The target is a nuclear transport factor 2 family protein from Alphaproteobacteria, possibly just one domain of it.

Target sequence: MSTAYAELAQAMDLYFDGFYTGDVDTLKKVFHPDCHLISGTGGSLANDPMEAVYARVRGRAKPSEVGQRRYDHILSIDLAGPETALVTCRIGLEPRLYTDYLNFVKLDGQWRIVSKVYTWVPVAEAAGAHPVTTAQAAE

Starting minibinder: SREELERILERARELLRDEGDVRDEVAELLKEAAEVLSAMGYPQAAEFEDDYQAVVNYDGDEENDRKVLRAFLQRLIHFLEHVLSS

Co-folded model of the target and the binder:
């Protein structure tokens, strides 16, 4: 029997792989259709229904086809109850590195994202002007 | 220029109110917004270029098309209102 943490980690594999491969059908397995992606980065509101998110995914070059570096990892999984969780993560879609707050609910045995609030920085700023090849780089 | 952004903002509001098929008009406006914002040094220009590409490459049904166009217009409006209020 899988734990809720293991189930959420598997849902996050769909999330990371779906964006990396540009596969809307994979993303639909983890996003609830009523989810919105919301951000205030730069001082103005972005508030996207899933249809707009999927249109962008279909319309852009797939990260996997251009060999884009993956930055993906889970920062935390916080279970509030058997059907409610917050997952925080990093995901890279160059030139941007995102930090996501993903609100999950479990519906009909499936974990679904119902709200995503995020921020981003340019990948170059996250890595600095010089890559982590210097003695000043921290792990 | 600021004057160009004000015209784009008014046009976006007009298109948001238009109940007809405005796909081509929205695509043209997003492209223009990206060009003007890029010339003014706003890195967010890339976001509107991406939205332009999403509109011209979108192969969804008519109901989803209107929802996508509205979302893109609203994002442009929010950003231009922010820029012009500073």
């Amino acid at each position: 029997m899988s734990t809720a943490y293991a189930e959420l980690a598997q849902a996050m594999d769909l999330y990371f792989d779906g964006f990396y491969t540009g596969d809307v059908d994979t993303l639909k397995k983890v996003f609830h259709p009523d989810c919105h992606l919301i951000s205030g980065t730069g001082g103005s509101l972005a508030n996207d229904p899933m249809e707009a998110v999927y249109a962008r995914v279909r319309g852009r070059a797939k990260p996997s086809e251009v060999g884009q570096r993956r930055y993906d990892h889970i920062l935390s999984i916080d279970l509030a109850g058997p059907e409610t969780a917050l997952v925080t993560c990093r995901i890279g879609l160059e030139p941007r590195l995102y930090t996501d707050y993903l609100n999950f609910v479990k519906l009909d045995g499936q974990w679904r994202i119902v709200s995503k609030v995020y921020t981003w920085v340019p990948v170059a700023e996250a890595a600095g002007a010089h890559p982590v090849t210097t003695a000043q780089a921290a792990e | 220029s600021r004057e160009e952004l004000e015209r784009i903002l008014e046009r976006a509001r007009e298109l948001l109110r238009d109940e007809g098929d405005v796909r081509d008009e929205v695509a043209e406006l997003l492209k223009e917004a990206a060009e003007v914002l890029s010339a003014m040094g706003y890195p967010q220009a890339a976001e509107f270029e991406d939205d332009y590409q999403a509109v011209v490459n979108y192969d969804g049904d008519e109901e989803n098309d209107r929802k996508v166009l509205r979302a893109f217009l609203q994002r442009l409006i929010h950003f231009l209102e922010h820029v012009l209020s500073s």

All structures and binding effects here are computational predictions, and none was measured experimentally.

## Design 1: H82E

At first pass, H82E seemed to hurt predicted binding badly. On binder helix 4, H82 had hydrogen-bonded to the backbone of target loop residues G42 and G43 and packed against G43 and S44. The variant could not be placed reliably. Glutamate normally cannot donate hydrogen bonds as histidine can, which may have mattered.

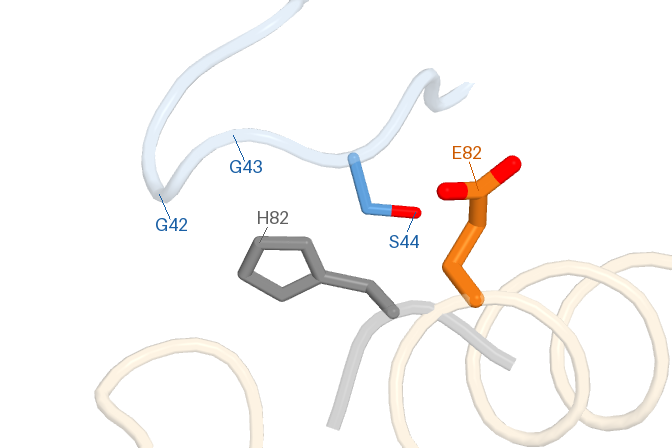
H82E beside target G42, G43 and S44, with the old side chain gray, the new one orange and target residues blue. Each close-up shows one of several predicted models, with close polar atoms joined by dashes; some don't hold up in repeat predictions, and the text doesn't count them.

## Design 2: K67Y

For K67Y, the computed effect on binding was strongly unfavorable. On helix 4, tyrosine preserved lysine's packing against target P49 and E51 but gave up the salt bridge to E51, probably a costly loss. Binder V68 and H78 also lost packing, and a new bridge from binder R75 to target D48 did not compensate.

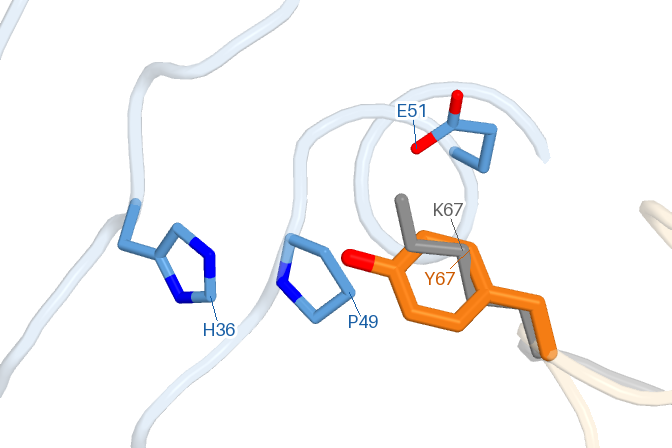
K67Y with target H36, P49 and E51.

## Design 3: E47F and N57D

E47F with N57D rendered the binder much less potent in the prediction. On helix 3, E47 had grazed target R96 and W120, while N57 hydrogen-bonded to the backbone of target G59. Aspartate lacks asparagine's amide donor, but with no trustworthy pose, neither swap could be singled out.

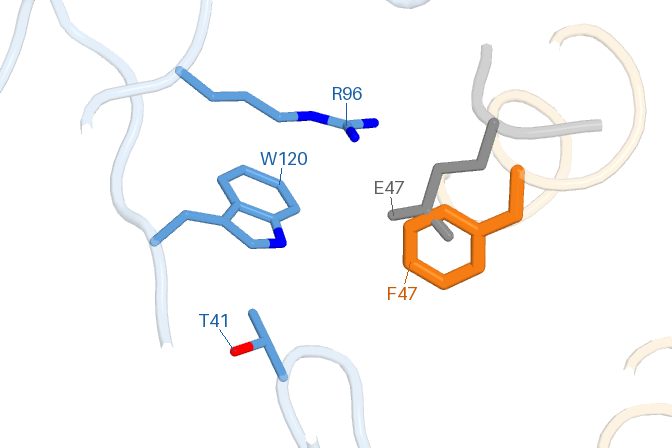
E47F with target T41, R96 and W120.

## Design 4: H82R and S85A

Introducing H82R and S85A, both on helix 4, gave far looser modelled binding. Arginine retained the hydrogen bond to target G43 but not G42, and binder H78 lost its hold on target L45. Position 85 made no lasting contact either way. I suspect histidine fitted this loop better, though the swaps were not separated.

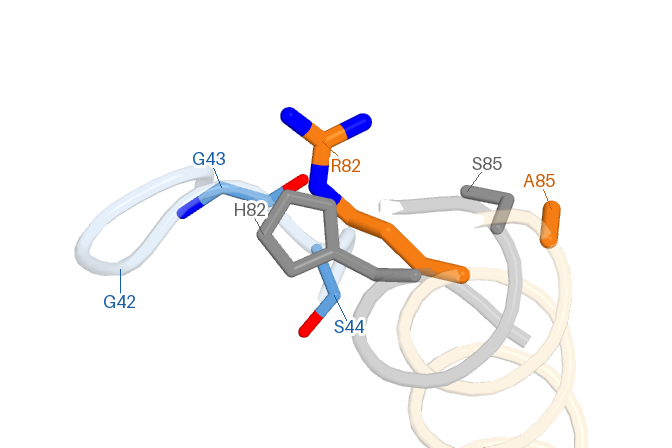
H82R and S85A with target G42, G43 and S44.

## Design 5: A45G and A46D

A45G with A46D appeared to boost predicted binding, and this design became the incumbent. Neither helix 3 alanine had made steady contact, nor did the glycine. The aspartate brushed target P95 and R96, while binder E47 gained packing on target W120 and binder H78 lost it on target L45. An acid near R96 plausibly helped, but the credit belonged to the pair.

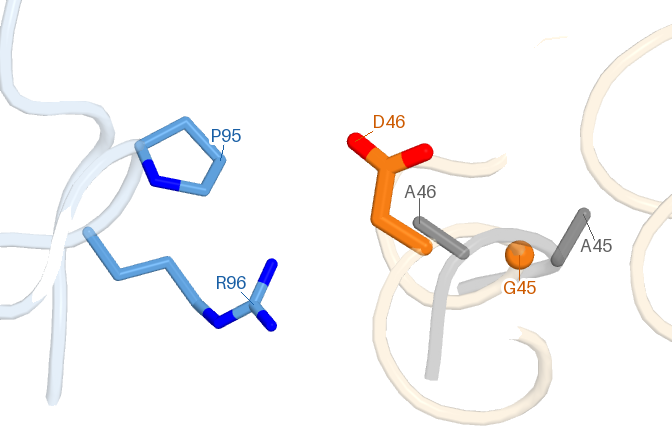
A46D and A45G with target P95 and R96.

## Design 6: Q44E

Q44E seemed to hurt computed binding. The helix 3 glutamine had lightly touched target T41, G42 and W120, whereas glutamate made no steady contact. Binder E47 lost its packing and hydrogen bond with W120 and took over a salt bridge to target R96 from binder D50. The added charge may have upset this neighboring arrangement.

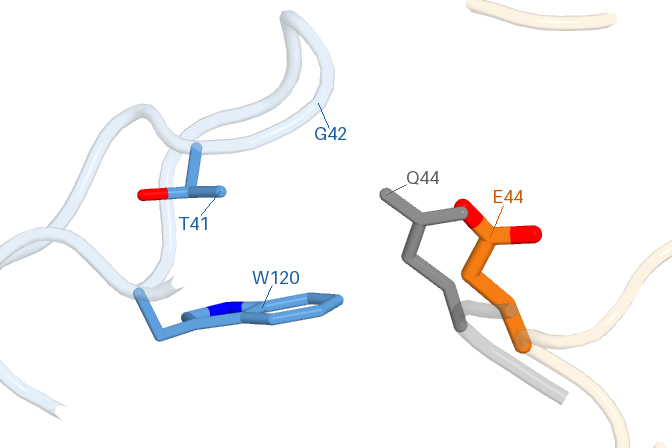
Q44E with target T41, G42 and W120.

## Design 7: N57I and F79H

The predicted effect of N57I with F79H was heavily unfavorable. Isoleucine still packed on target G59 but could not make asparagine's hydrogen bond to its backbone. On helix 4, F79 had skimmed target G42 and S44, and histidine reached only S44. Binder E47's packing on target W120 and binder D50's bridge to target R96 also went, leaving several possible causes.

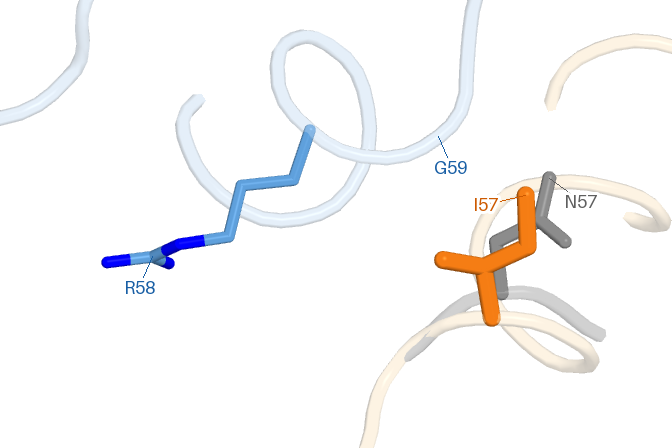
N57I with target R58 and G59.

## Design 8: R11E and H78R

R11E with H78R made the binder more potent in the model, and both were carried forward. Position 11, on helix 1, had no steady target contact before or after. On helix 4, R78 packed against target L45, where histidine had hydrogen-bonded to the backbone, and binder H82 stopped packing on target S44. Arginine's long aliphatic stem may suit leucine, but its contribution was not isolated.

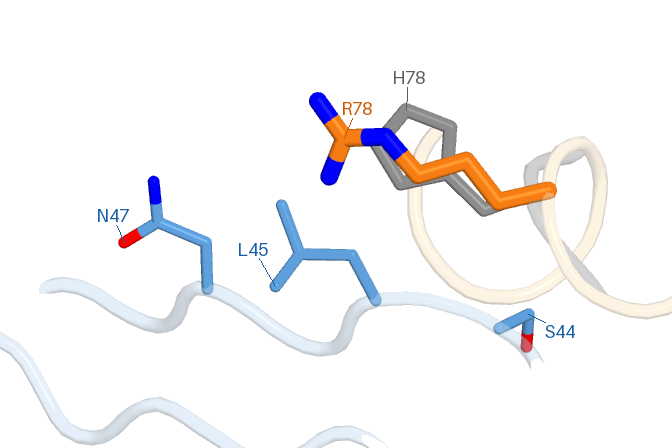
H78R with target S44, L45 and N47.

## Design 9: S38T and Q53M

With S38T and Q53M introduced, predicted binding held about steady, so the incumbent stayed. Neither serine nor threonine engaged the target from helix 2. On helix 3, methionine only grazed target G59, as glutamine had.

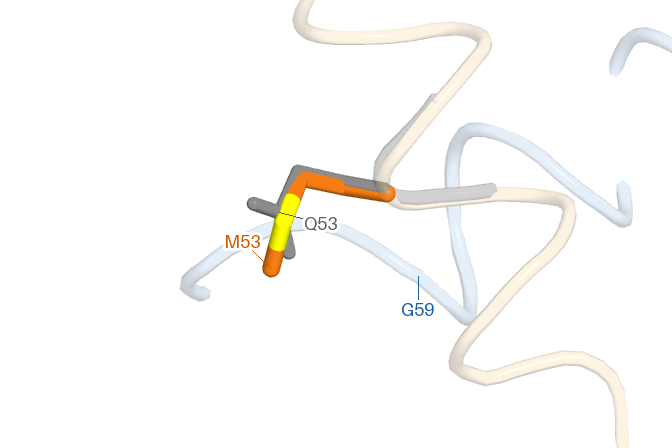
Q53M with target G59.

## Design 10: Y42H and Q53M

Y42H with Q53M appeared roughly neutral for computed binding and was not retained. Binder loop position 42 made no stable contact with either ring, and M53 again just brushed target G59. So slight a contact probably made little use of either glutamine's amide or methionine's hydrophobicity.

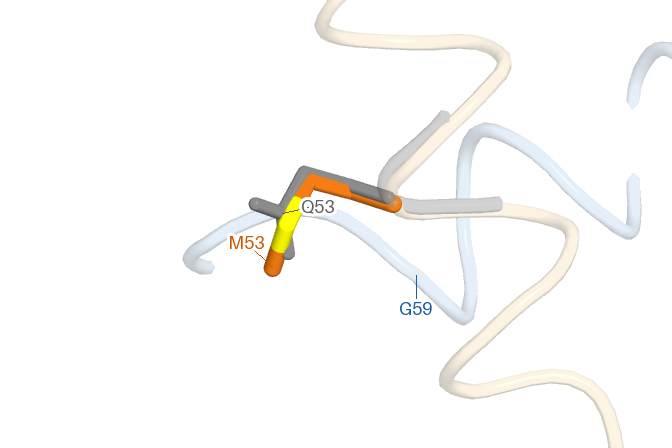
Q53M beside target G59.

## Design 11: E47R and K67L

E47R with K67L seemed to damage predicted binding severely. E47 had packed on target R96 and W120 and hydrogen-bonded to W120. Arginine traded the W120 contacts for a hydrogen bond to target Y118 and put positive charge near target R56 and R96. Leucine at binder 67, like tyrosine earlier, kept the packing but forfeited the bridge to target E51. Either charge change could have hurt.

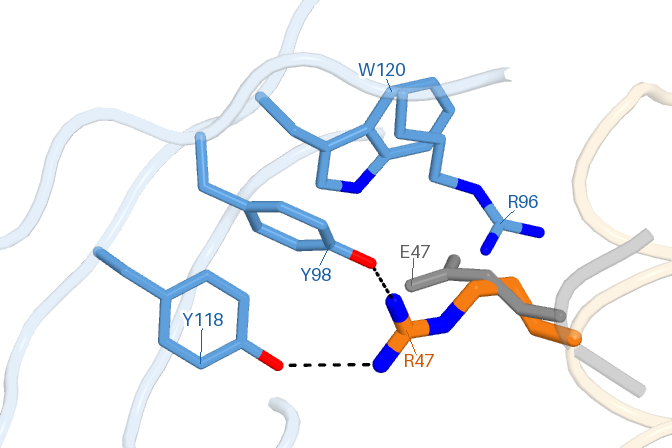
E47R with target R96, Y98, Y118 and W120.

## Design 12: E47H and D51G

For E47H with D51G, both on helix 3, the modelled effect was unfavorable. Histidine let go of target W120 and only skimmed R56 and R96, while glycine removed D51's salt bridge to target R56. Binder D46 replaced D50 as the partner of target R96. Stripping acids from opposite these arginines was the likely problem.

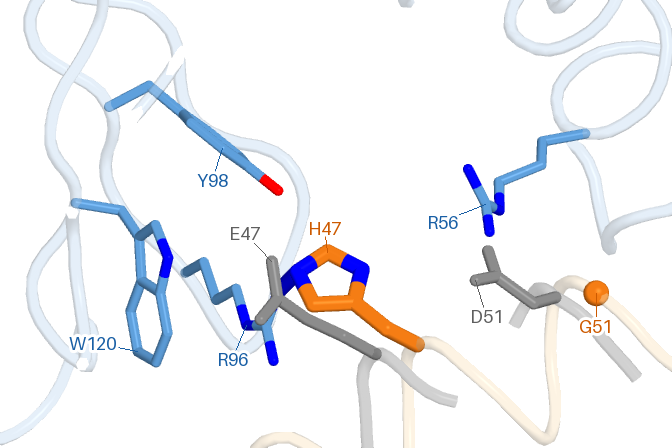
E47H and D51G with target R56, R96, Y98 and W120.

## Design 13: Q44S and R75N

Q44S with R75N left the binder about equally potent in the prediction, and the incumbent stood. Serine dropped glutamine's light contacts, and binder P43 came off target W120. On helix 4, N75 kept arginine's packing on target A46, removed a positive charge near target R56, and hydrogen-bonded to target D48 and the N47 backbone. Gains and losses may have cancelled.

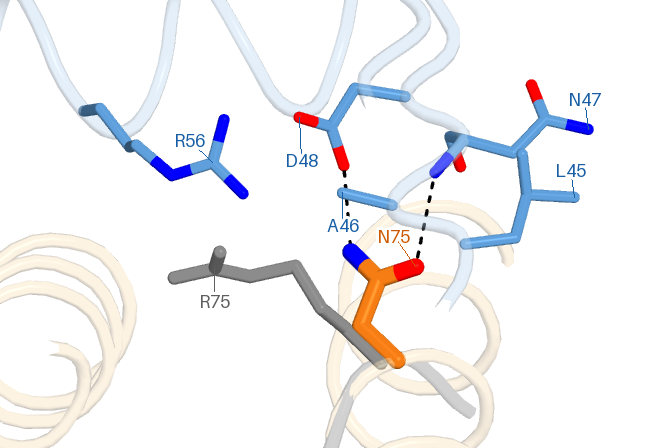
R75N with target L45, A46, N47, D48 and R56.

## Design 14: D65L

Introducing D65L gave tighter predicted binding, making this the incumbent. Neither side chain at this helix 4 position had steady target contact. Nearby, binder N64 gained packing on target E51 and binder K67 lost it on target P49, which hardly explained the result. Leucine favors helices more than aspartate does, so the benefit may have been indirect.

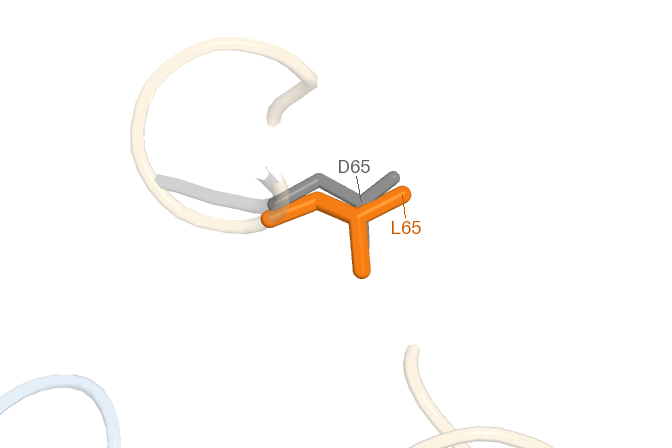
D65L, with no target residue close enough to be drawn.

## Design 15: Q53S and A54D

Q53S with A54D appeared to compromise computed binding drastically, and no dependable pose emerged. On helix 3, Q53 had been peripheral, whereas A54 sat against target A55 and R56. Forcing a larger, charged group into that spot seems the likelier cause, although it was not tried alone.

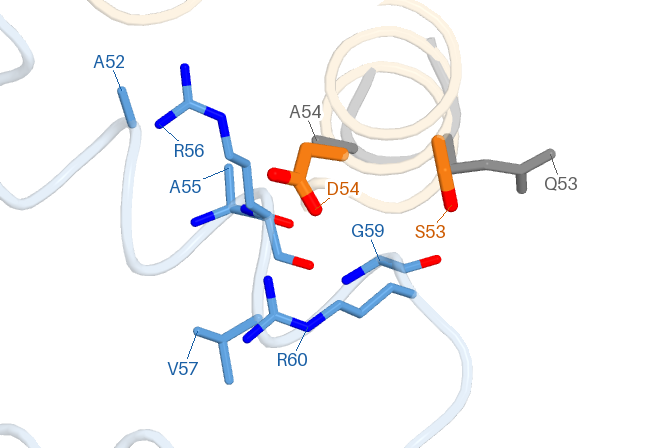
A54D and Q53S laid onto the earlier design's pose, with target A52, A55, R56, V57, G59 and R60.

## Design 16: H82E

H82E, now on the updated incumbent, seemed to hurt predicted binding. This time the modelled glutamate packed on target G43 but made neither of histidine's backbone hydrogen bonds to G42 and G43, supporting the idea that this loop needs a donor.

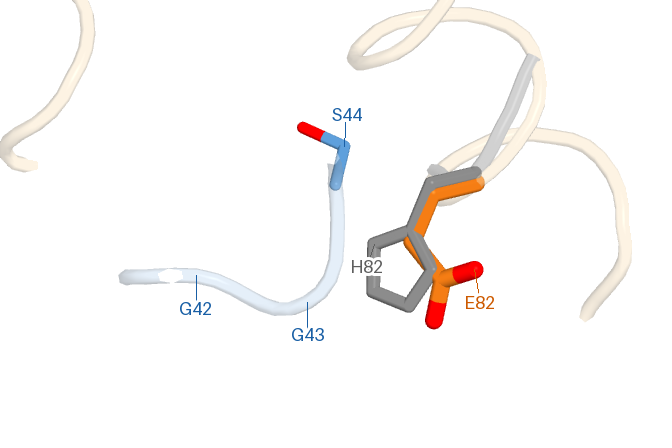
H82E with target G42, G43 and S44.

## What the predictions favor

The best overall was design 14, carrying R11E, A45G, A46D, D65L and H78R. It had a confidently modelled interface and was predicted to bind far better than the start.

Final sequence: SREELERILEEARELLRDEGDVRDEVAELLKEAAEVLSAMGYPQGDEFEDDYQAVVNYDGDEENLRKVLRAFLQRLIRFLEHVLSS

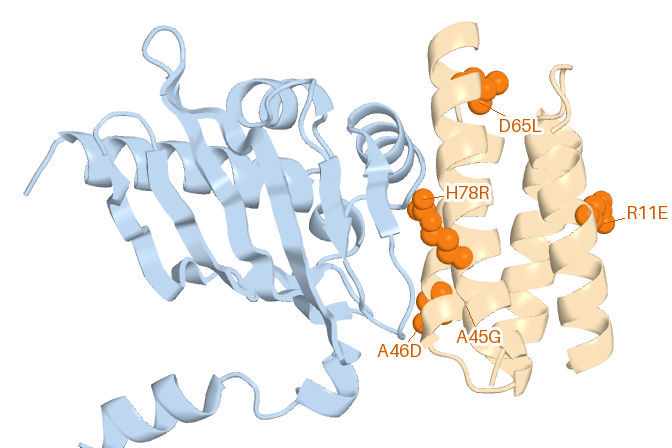
The whole final complex, with the target pale blue, the binder pale orange and side chains that differ from the start as orange spheres.

On binder helix 3, the predictions favor acids facing the target's arginines: D51 at R56, and D46, E47 and D50 around R96, with E47 and P43 also engaging target W120. They favor a small residue at 54 and asparagine at 57 for the target's G59 backbone, though these were changed only in paired swaps.

On helix 4, they favor K67 opposite target E51, histidine at 82 for the target's G42 and G43 backbone, and, less certainly, R78 against target L45. Binder V68, A71, F72 and the adjacent loop's Y58, never varied, supplied hydrophobic packing across target P49 to R56. Leucine was preferred to aspartate at 65 without steady contact of its own.

The predictions argue against trading K67's charge for hydrophobic bulk, replacing H82, removing or reversing the acids at binder 47 and 51, and placing an acid at binder 44 or, probably, 54.